The target was a bacterial EfeO-type cupredoxin-like domain-containing protein. Its site combined strands with neighbouring loops, offering hydrophobic side chains, exposed backbone and polar groups to an antibody Fv.

Target sequence: MLGSDGDGTGSGETVHLNIPANASDRLAKGRDVPQIPDRITGTVGDTLLIRNRDRSTQVVAGYPISPGQTLRIPLNRAGNYETTCTAHADDSIEMVISE

Starting Fv: VH: QVQLVQSGAEVKKPGASVKVSCKASGYTFDAYPIHWVRQAPGQGLEWIGEFFPLFDAANYNEKFKSKATMTVDTSTNTAYMELSSLRSEDTAVYYCASPIYSKSSRYLYYWGQGTLVTVSS VL: DIQMTQSPSSLSASVGDRVTITCSASSSILSVYWYQQKPGKAPKLLIYDTSKLQSGVPSRFSGSGSGTDYTFTISSLQPEDIATYYCQQSYDDYITFGQGTKVEIK

Folding the sequences together gives this model.
Amino acid sequence: MLGSDGDGTGSGETVHLNIPANASDRLAKGRDVPQIPDRITGTVGDTLLIRNRDRSTQVVAGYPISPGQTLRIPLNRAGNYETTCTAHADDSIEMVISE
Amino acid sequence: QVQLVQSGAEVKKPGASVKVSCKASGYTFDAYPIHWVRQAPGQGLEWIGEFFPLFDAANYNEKFKSKATMTVDTSTNTAYMELSSLRSEDTAVYYCASPIYSKSSRYLYYWGQGTLVTVSS
Amino acid sequence: DIQMTQSPSSLSASVGDRVTITCSASSSILSVYWYQQKPGKAPKLLIYDTSKLQSGVPSRFSGSGSGTDYTFTISSLQPEDIATYYCQQSYDDYITFGQGTKVEIK
């Protein structure tokens, strides 16, 4: 198993997700929001930082993010997750969090 | 159908601790945050914090960081909030709540029925 | 920390009256949510993203505003609308509620 040595070392990076101001407009037209990837990768000890610049609440990783909100989520658990993301047509995003 | 069912009312003396539970059913517990909110008698709503079961992580209102500890047990789909060093001003109804997304209804906010914690000598 | 101040703290009105509640933020925000809480019950979300009605909420409820000033309106007060109403915002990791407005029937 080649996770990071010393699980949860706290050397942590910030994984940024920025929901652009035009996200709702693009989604209403059936277009992708390219600033939001299909897959997020990270390591235990990282922080997921989500900024919603759009005028509508968007759901990322199952969490509603209000217009203008910046939400910080510590990634304390490794795993592969399929979670809700309203910035995608299929309403999902893959999360891959390594040890 | 989604339900959040909370533990019963508690009466405690100053200095004691209490642990309030919130059992979830009807949805994927790990997929959504759970919030804790309190309301003192005759007063407004105060947000205590939120827990992210998927990531085993919590965000606390700074006011409550030394008062409240939020945890979950994913094997029983139950969220817990422990309050320590209780004082009379901690007398309140404590709610759990979860925003749950569905494409047809957008997101819905489900609330538990509330748990009254009374702190009196 | 953003403080939310509601006005008025309470009001009495007759059935059919137009009721207006305001919520002021201590600094500029992008949106508010509005909740209704009936006595002895948990709060219920009525309006999200400032002006959007939650599914199943009657159209007599509406919201508007921008920046620091937000308004919630009941166009024609009904007996079942007796409740306390709260505004709420989320800017950073924090959720903040206004202090509430109690609405009663004369």

All structures and binding outcomes were computed from modelled interfaces, not measured. Numbering ran sequentially along each chain, without an antibody numbering scheme. Each step was built on and compared with the incumbent, the best design so far.

## Step 1

Heavy-chain p.Phe55Leu + p.Tyr107Leu replaced two aromatics. CDR-H2 Phe55 had packed against target Ala61, Tyr63, Ile73, Leu75 and Met95, and CDR-H3 Tyr107 against target Thr57. Predicted binding was greatly reduced. The pose shifted, leaving Leu55 on target Ile73 alone and Leu107 grazing target Gln69. Leucine probably underfilled the hydrophobic patch, although either change could have been responsible.

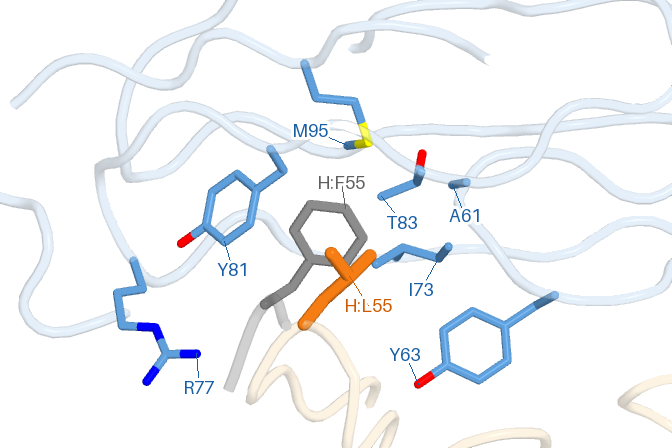
Heavy-chain p.Phe55Leu (old side chain gray, new orange) with target residues in blue, including Tyr63, Ile73 and Met95. Only one of the repeated predictions is pictured each time, with dashes for its possible hydrogen bonds; the text goes by what most predictions agree on, which may be fewer bonds.

## Step 2

Heavy-chain p.Leu54Glu put an acid where leucine had rested on target Tyr81. The variant was far less likely to bind, by the model. No reliable pose emerged, perhaps because a carboxylate was costly to desolvate against that ring.

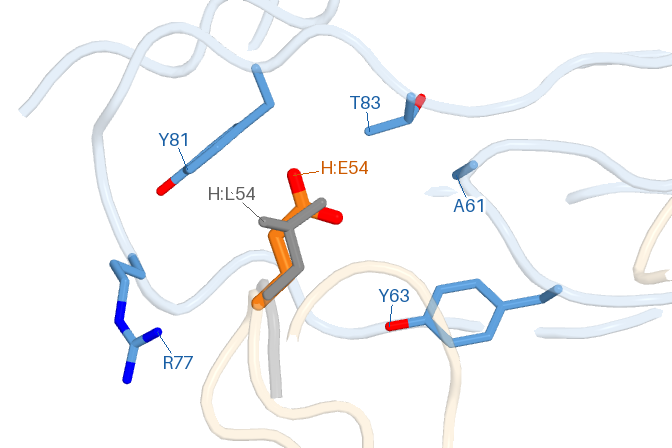
Heavy-chain p.Leu54Glu, laid onto the incumbent's pose, with target Tyr63, Arg77 and Tyr81.

## Step 3

Light-chain p.Lys52Glu + p.Ser90Phe altered a lysine hydrogen-bonded to target Ser56 and a CDR-L3 serine lying against target Gln69. The pair was predicted to diminish binding sharply. The model found no dependable placement, and this step could not separate charge reversal from added bulk.

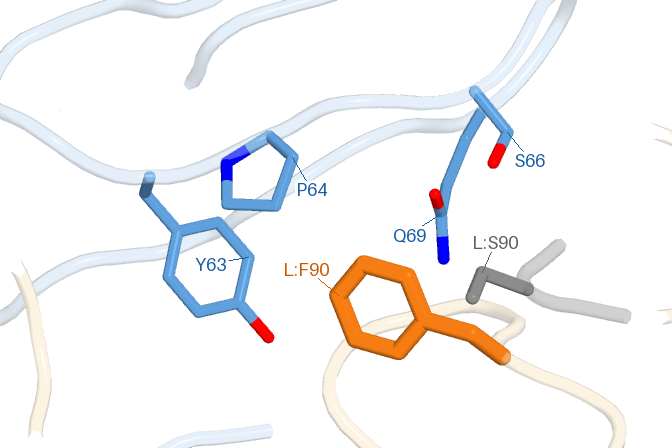
Light-chain p.Ser90Phe with target Pro64, Ser66 and Gln69.

## Step 4

Light-chain p.Ser90Phe alone enlarged the residue beside target Gln69. Predicted binding was again greatly reduced, and the pose remained uncertain. Phenylalanine, probably too bulky for this polar spot, sufficed to explain the previous result, leaving the effect of light-chain Glu52 unknown.

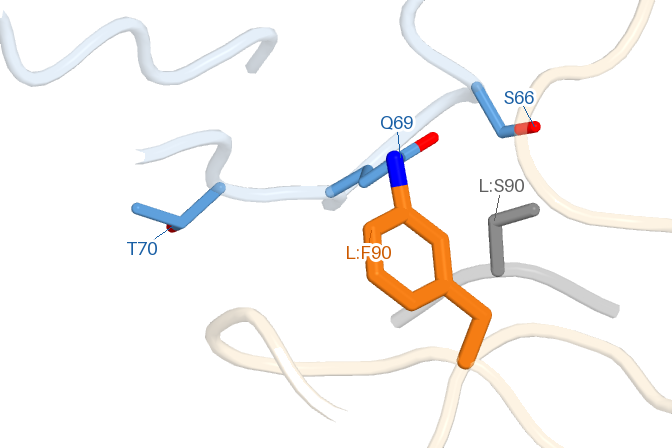
Light-chain p.Ser90Phe with target Ser66, Gln69 and Thr70.

## Step 5

Heavy-chain p.Tyr101Ala removed a CDR-H3 side chain that had covered target Val59, Thr84 and Thr86 and hydrogen-bonded to target Asp91. By the model, binding became much less likely. Ala101 only brushed target Pro64, the Fv moved, and heavy-chain Lys103 lost its salt bridge to Asp91. The ring and hydroxyl had apparently anchored the loop.

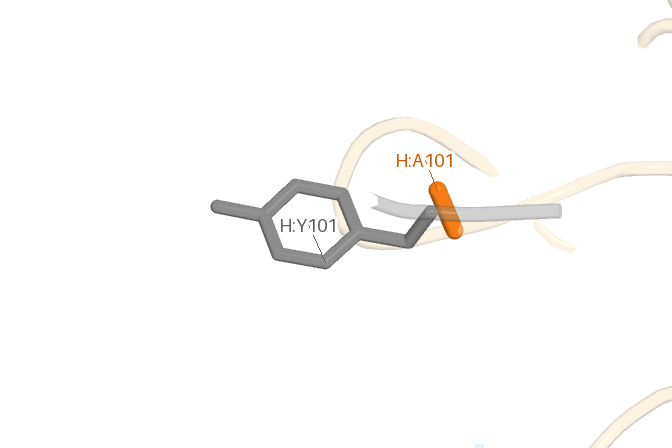
Heavy-chain p.Tyr101Ala, with the old binder laid onto the new pose and no target residue near enough to draw.

## Step 6

Heavy-chain p.Pro99Gly + p.Arg106Asn changed a proline packed on target Pro64 and an arginine with no consistent target contact. Predicted binding was essentially unchanged. Gly99 scarcely reached Pro64 and Asn106 made no lasting contact. The proline packing seemed dispensable, though new contacts elsewhere may have compensated.

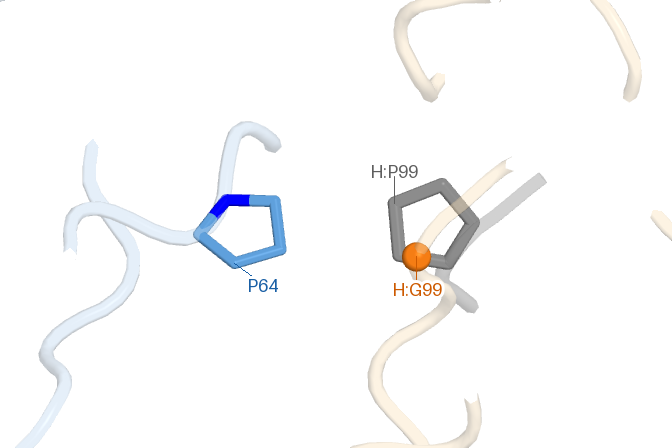
Heavy-chain p.Pro99Gly with target Pro64.

## Step 7

Light-chain p.Ser90His placed an imidazole where serine had met target Gln69. The design was about as likely to bind as the incumbent, by the model, and was not kept. His90 packed on Gln69 and hydrogen-bonded to it, suggesting that a smaller, polar ring fitted more easily than phenylalanine.

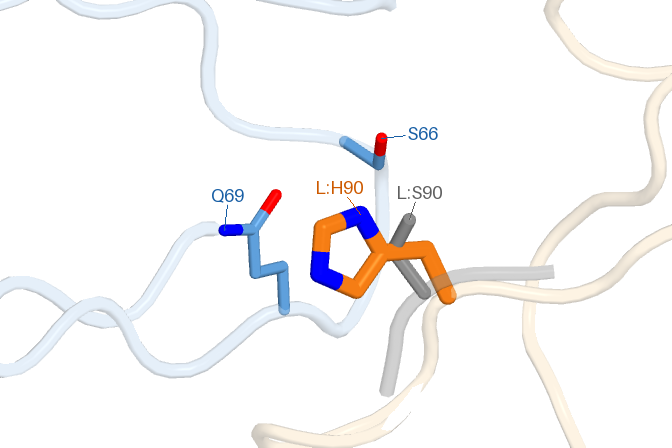
Light-chain p.Ser90His with target Ser66 and Gln69.

## Step 8

Heavy-chain p.Phe52Pro + light-chain p.Lys52Arg replaced a ring lying on target Tyr63, Leu71 and Ile73 and the lysine bonded to target Ser56. A large reduction in binding was predicted. Arg52 preserved the hydrogen bond, but Pro52 reached only Tyr63, and heavy-chain Phe55 lost its backbone bond to target Asn76. Proline may have distorted CDR-H2, although it was not tested alone.

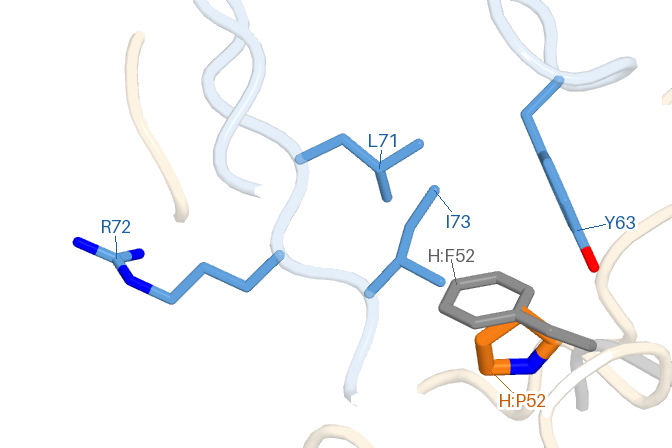
Heavy-chain p.Phe52Pro with target Tyr63, Leu71 and Ile73.

## Step 9

Heavy-chain p.Pro53Ala changed a CDR-H2 residue whose backbone had hydrogen-bonded to target Arg77. Predicted binding was improved, and this design became the incumbent. Ala53 kept the bond. Heavy-chain Phe52 exchanged target Leu71 and Ile73 for Gly62, while heavy-chain Glu50 and Phe55 reached target Tyr63 and Tyr81, respectively. Releasing the proline's constraint plausibly let the loop settle better.

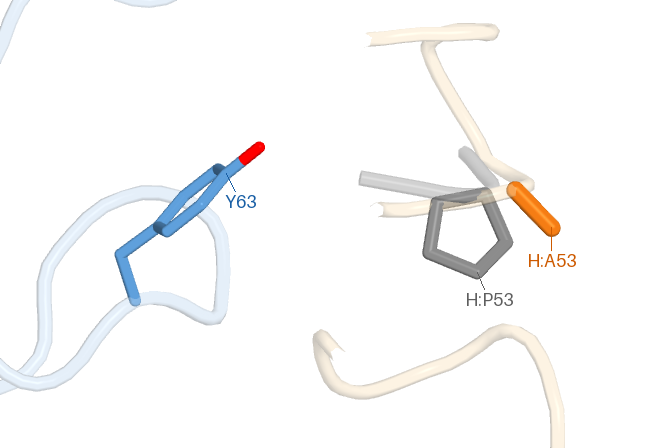
Heavy-chain p.Pro53Ala with target Tyr63.

## Step 10

Light-chain p.Ser90Tyr + p.Asp92Asn altered a serine now just skimming target Ser66 and Gln69 and an aspartate bonded through its backbone to Gln69. The combination was predicted to diminish binding. Tyr90 packed on Gln69 and Asn92 retained the bond, but the recently gained contacts of heavy-chain Glu50 and Phe55 disappeared. Added bulk may have nudged the Fv.

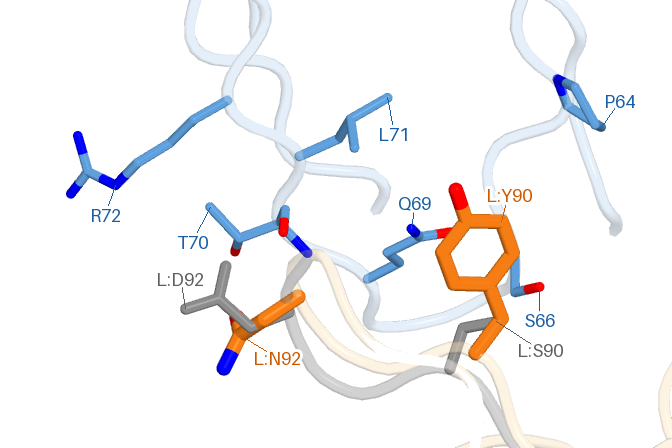
Light-chain p.Ser90Tyr + p.Asp92Asn with target Ser66, Gln69 and Thr70.

## Step 11

Light-chain p.Asp49Asn neutralised a CDR-L2 residue that had packed on target Ser56, Thr57 and Pro67 and hydrogen-bonded to both backbone and side chain of Thr57. Predicted binding was greatly reduced. In a shifted pose, Asn49 only grazed target Ser66 and Pro67. Accepting those bonds probably needed the carboxylate, since asparagine swaps an acceptor oxygen for a donor.

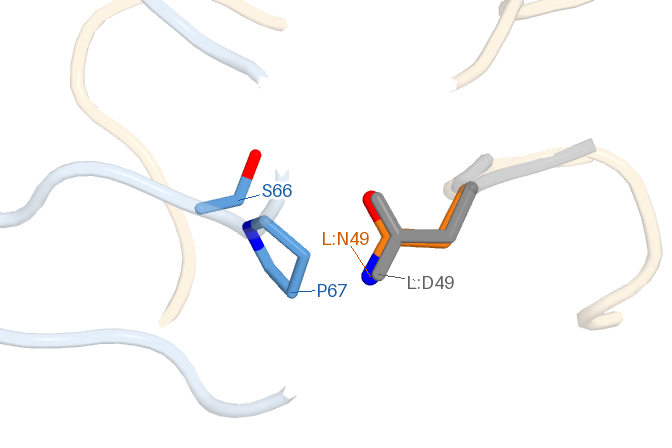
Light-chain p.Asp49Asn, with the old binder laid onto the new pose, near target Ser66 and Pro67.

## Step 12

Heavy-chain p.Tyr107Glu replaced a tyrosine that now lay on target Thr57 and Val59 and bonded to the Thr57 backbone. The model rated the variant less likely to bind. Glu107 held no stable contact, presumably lacking the ring's reach and flat surface.

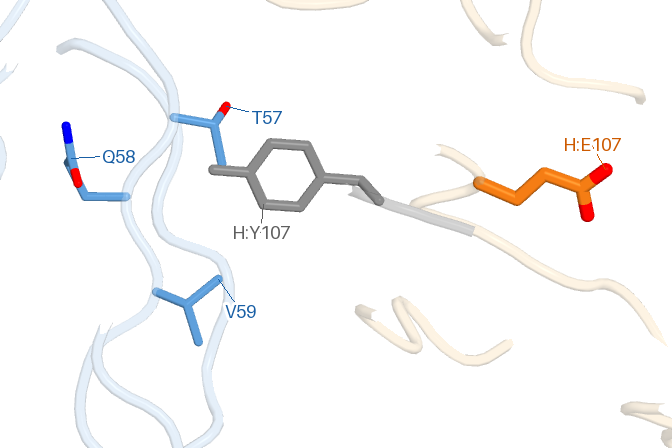
Heavy-chain p.Tyr107Glu with target Thr57, Gln58 and Val59.

## Step 13

Light-chain p.Tyr91Ala trimmed a CDR-L3 residue that had paired backbone to backbone with target Thr70. Predicted binding stayed about level, and the incumbent stood. Ala91 made the same bond, so the ring apparently contributed little.

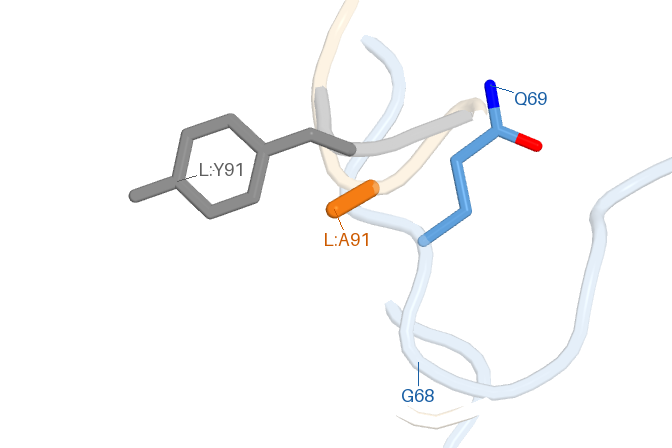
Light-chain p.Tyr91Ala with target Gly68 and Gln69.

## Step 14

Light-chain p.Leu30Ser + p.Ser90Tyr changed the CDR-L1 leucine covering target Pro67 and Gly68 and the serine skimming target Ser66 and Gln69. Together they were predicted to diminish binding greatly. Ser30 touched Pro67 and bonded to its backbone but left Gly68, while Tyr90 lay on Gln69. Lost hydrophobic cover may have compounded crowding.

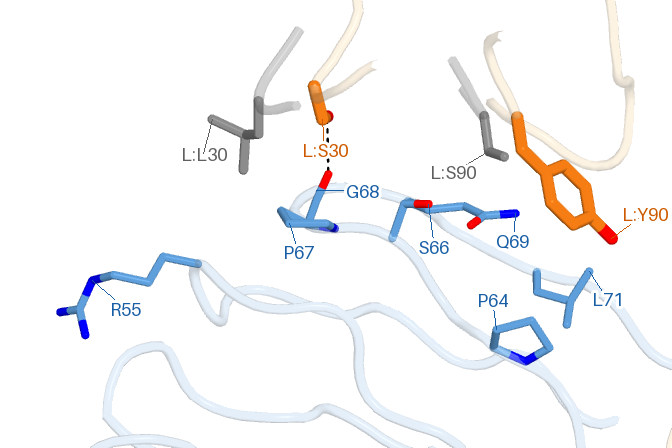
Light-chain p.Leu30Ser + p.Ser90Tyr with target Pro67, Gly68 and Gln69.

## Step 15

Light-chain p.Ser90Tyr alone replaced the serine near target Ser66 and Gln69. Predicted binding was reduced. Tyr90 packed on and hydrogen-bonded to Gln69, yet heavy-chain contacts with target Gly62, Tyr63 and Asn76 were lost, again suggesting displacement. The loss was milder than in step 14, implicating light-chain p.Leu30Ser there.

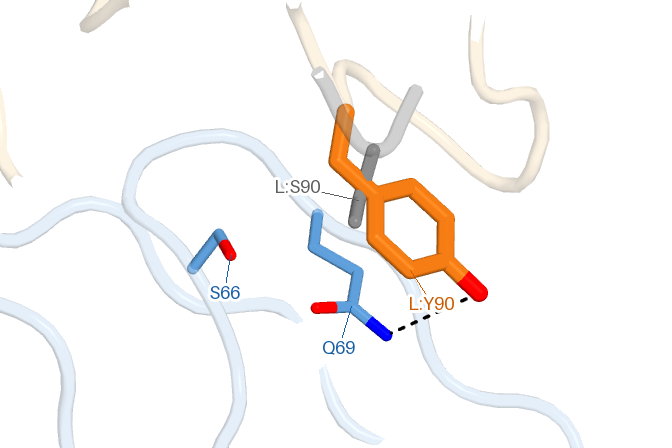
Light-chain p.Ser90Tyr with target Ser66 and Gln69.

## Step 16

Heavy-chain p.Asp30Ile + p.Phe52His changed a CDR-H1 aspartate with no regular target contact and the ring on target Gly62 and Tyr63. The pair was predicted to boost binding and became the incumbent. His52 stayed on Tyr63 and added a hydrogen bond to the target Ala61 backbone, while Ile30 remained uninvolved. A ring able to donate a bond plausibly suited this spot, but neither change was isolated.

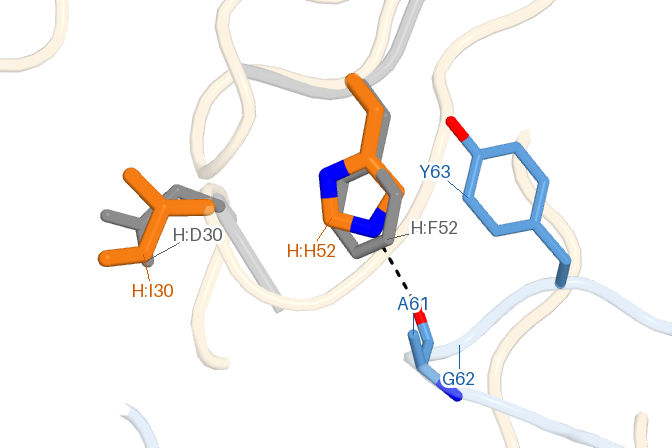
Heavy-chain p.Asp30Ile + p.Phe52His with target Ala61, Gly62 and Tyr63.

## Step 17

Light-chain p.Ser90Tyr was applied to the new incumbent, whose serine still brushed target Ser66 and Gln69. Binding was less likely, by the model. Tyr90 packed on Gln69 with no other contacts altered, so the contacts did not explain the loss.

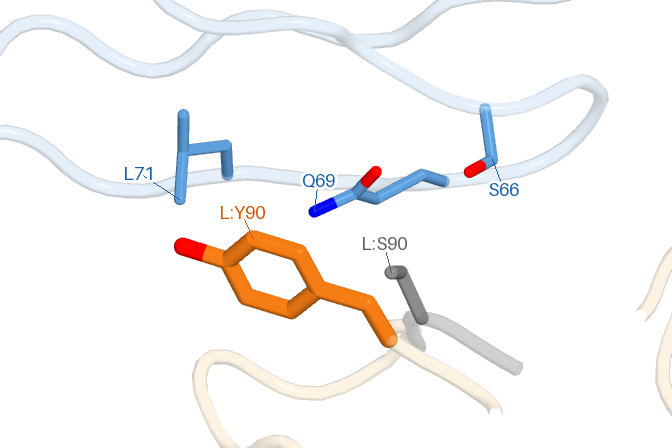
Light-chain p.Ser90Tyr with target Ser66, Gln69 and Leu71.

## Step 18

Heavy-chain p.Tyr32Leu + p.Tyr107Glu removed rings resting on target Gly62 and on target Thr57 and Val59, respectively. Predicted binding was severely reduced, and no trustworthy pose was found. Glu107 alone had cost less in an earlier incumbent, so losing Tyr32 may have added to the damage.

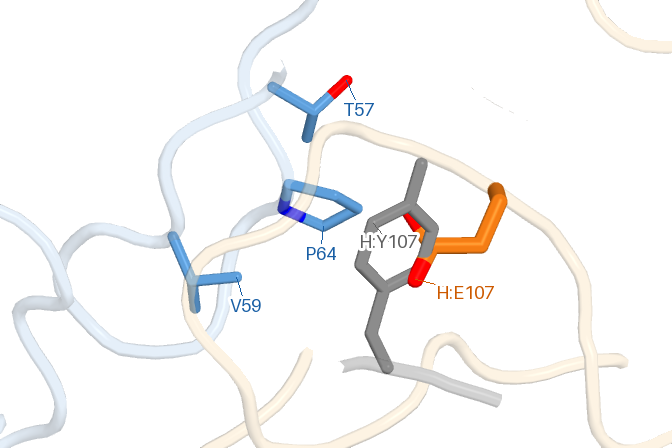
Heavy-chain p.Tyr107Glu, laid onto the incumbent's pose, with target Thr57, Val59 and Pro64.

## Final design

The best design came from step 16 and carried heavy-chain p.Asp30Ile + p.Phe52His + p.Pro53Ala, with the light chain unaltered. Its interface was confidently modelled, and predicted binding was improved over the start.

Final Fv: VH: QVQLVQSGAEVKKPGASVKVSCKASGYTFIAYPIHWVRQAPGQGLEWIGEFHALFDAANYNEKFKSKATMTVDTSTNTAYMELSSLRSEDTAVYYCASPIYSKSSRYLYYWGQGTLVTVSS VL: DIQMTQSPSSLSASVGDRVTITCSASSSILSVYWYQQKPGKAPKLLIYDTSKLQSGVPSRFSGSGSGTDYTFTISSLQPEDIATYYCQQSYDDYITFGQGTKVEIK

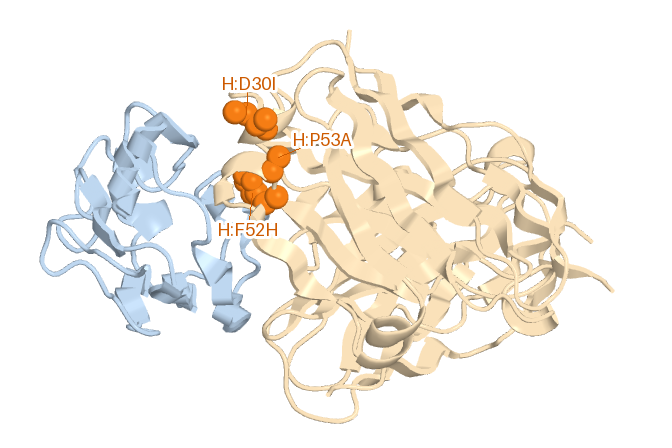
The final complex, with the target pale blue, the binder pale orange and changed side chains as orange spheres.

## What the predictions favored

On the heavy chain, the predictions favored a hydrophobic CDR-H2, with Leu54 on target Tyr81 and, less certainly, Phe55 across the patch around target Tyr63, Ile73 and Met95. Alanine was preferred to proline at position 53, and His52, tested only with Ile30, combined ring packing with a backbone hydrogen bond. CDR-H3 did best with tyrosines: Tyr101 spanning target Val59, Thr84, Thr86 and Asp91, and Tyr107 on target Thr57 and Val59.

On the light chain, the model favored the Asp49 carboxylate at target Thr57, hydrophobic Leu30 over target Pro67 and Gly68, and serine or histidine at position 90. Position 91, bonding through its backbone, tolerated alanine.

The changes to avoid, by these predictions, were acids at heavy-chain 54 or 107, truncation of heavy-chain Tyr101, an amide at light-chain 49, and phenylalanine or tyrosine at light-chain 90.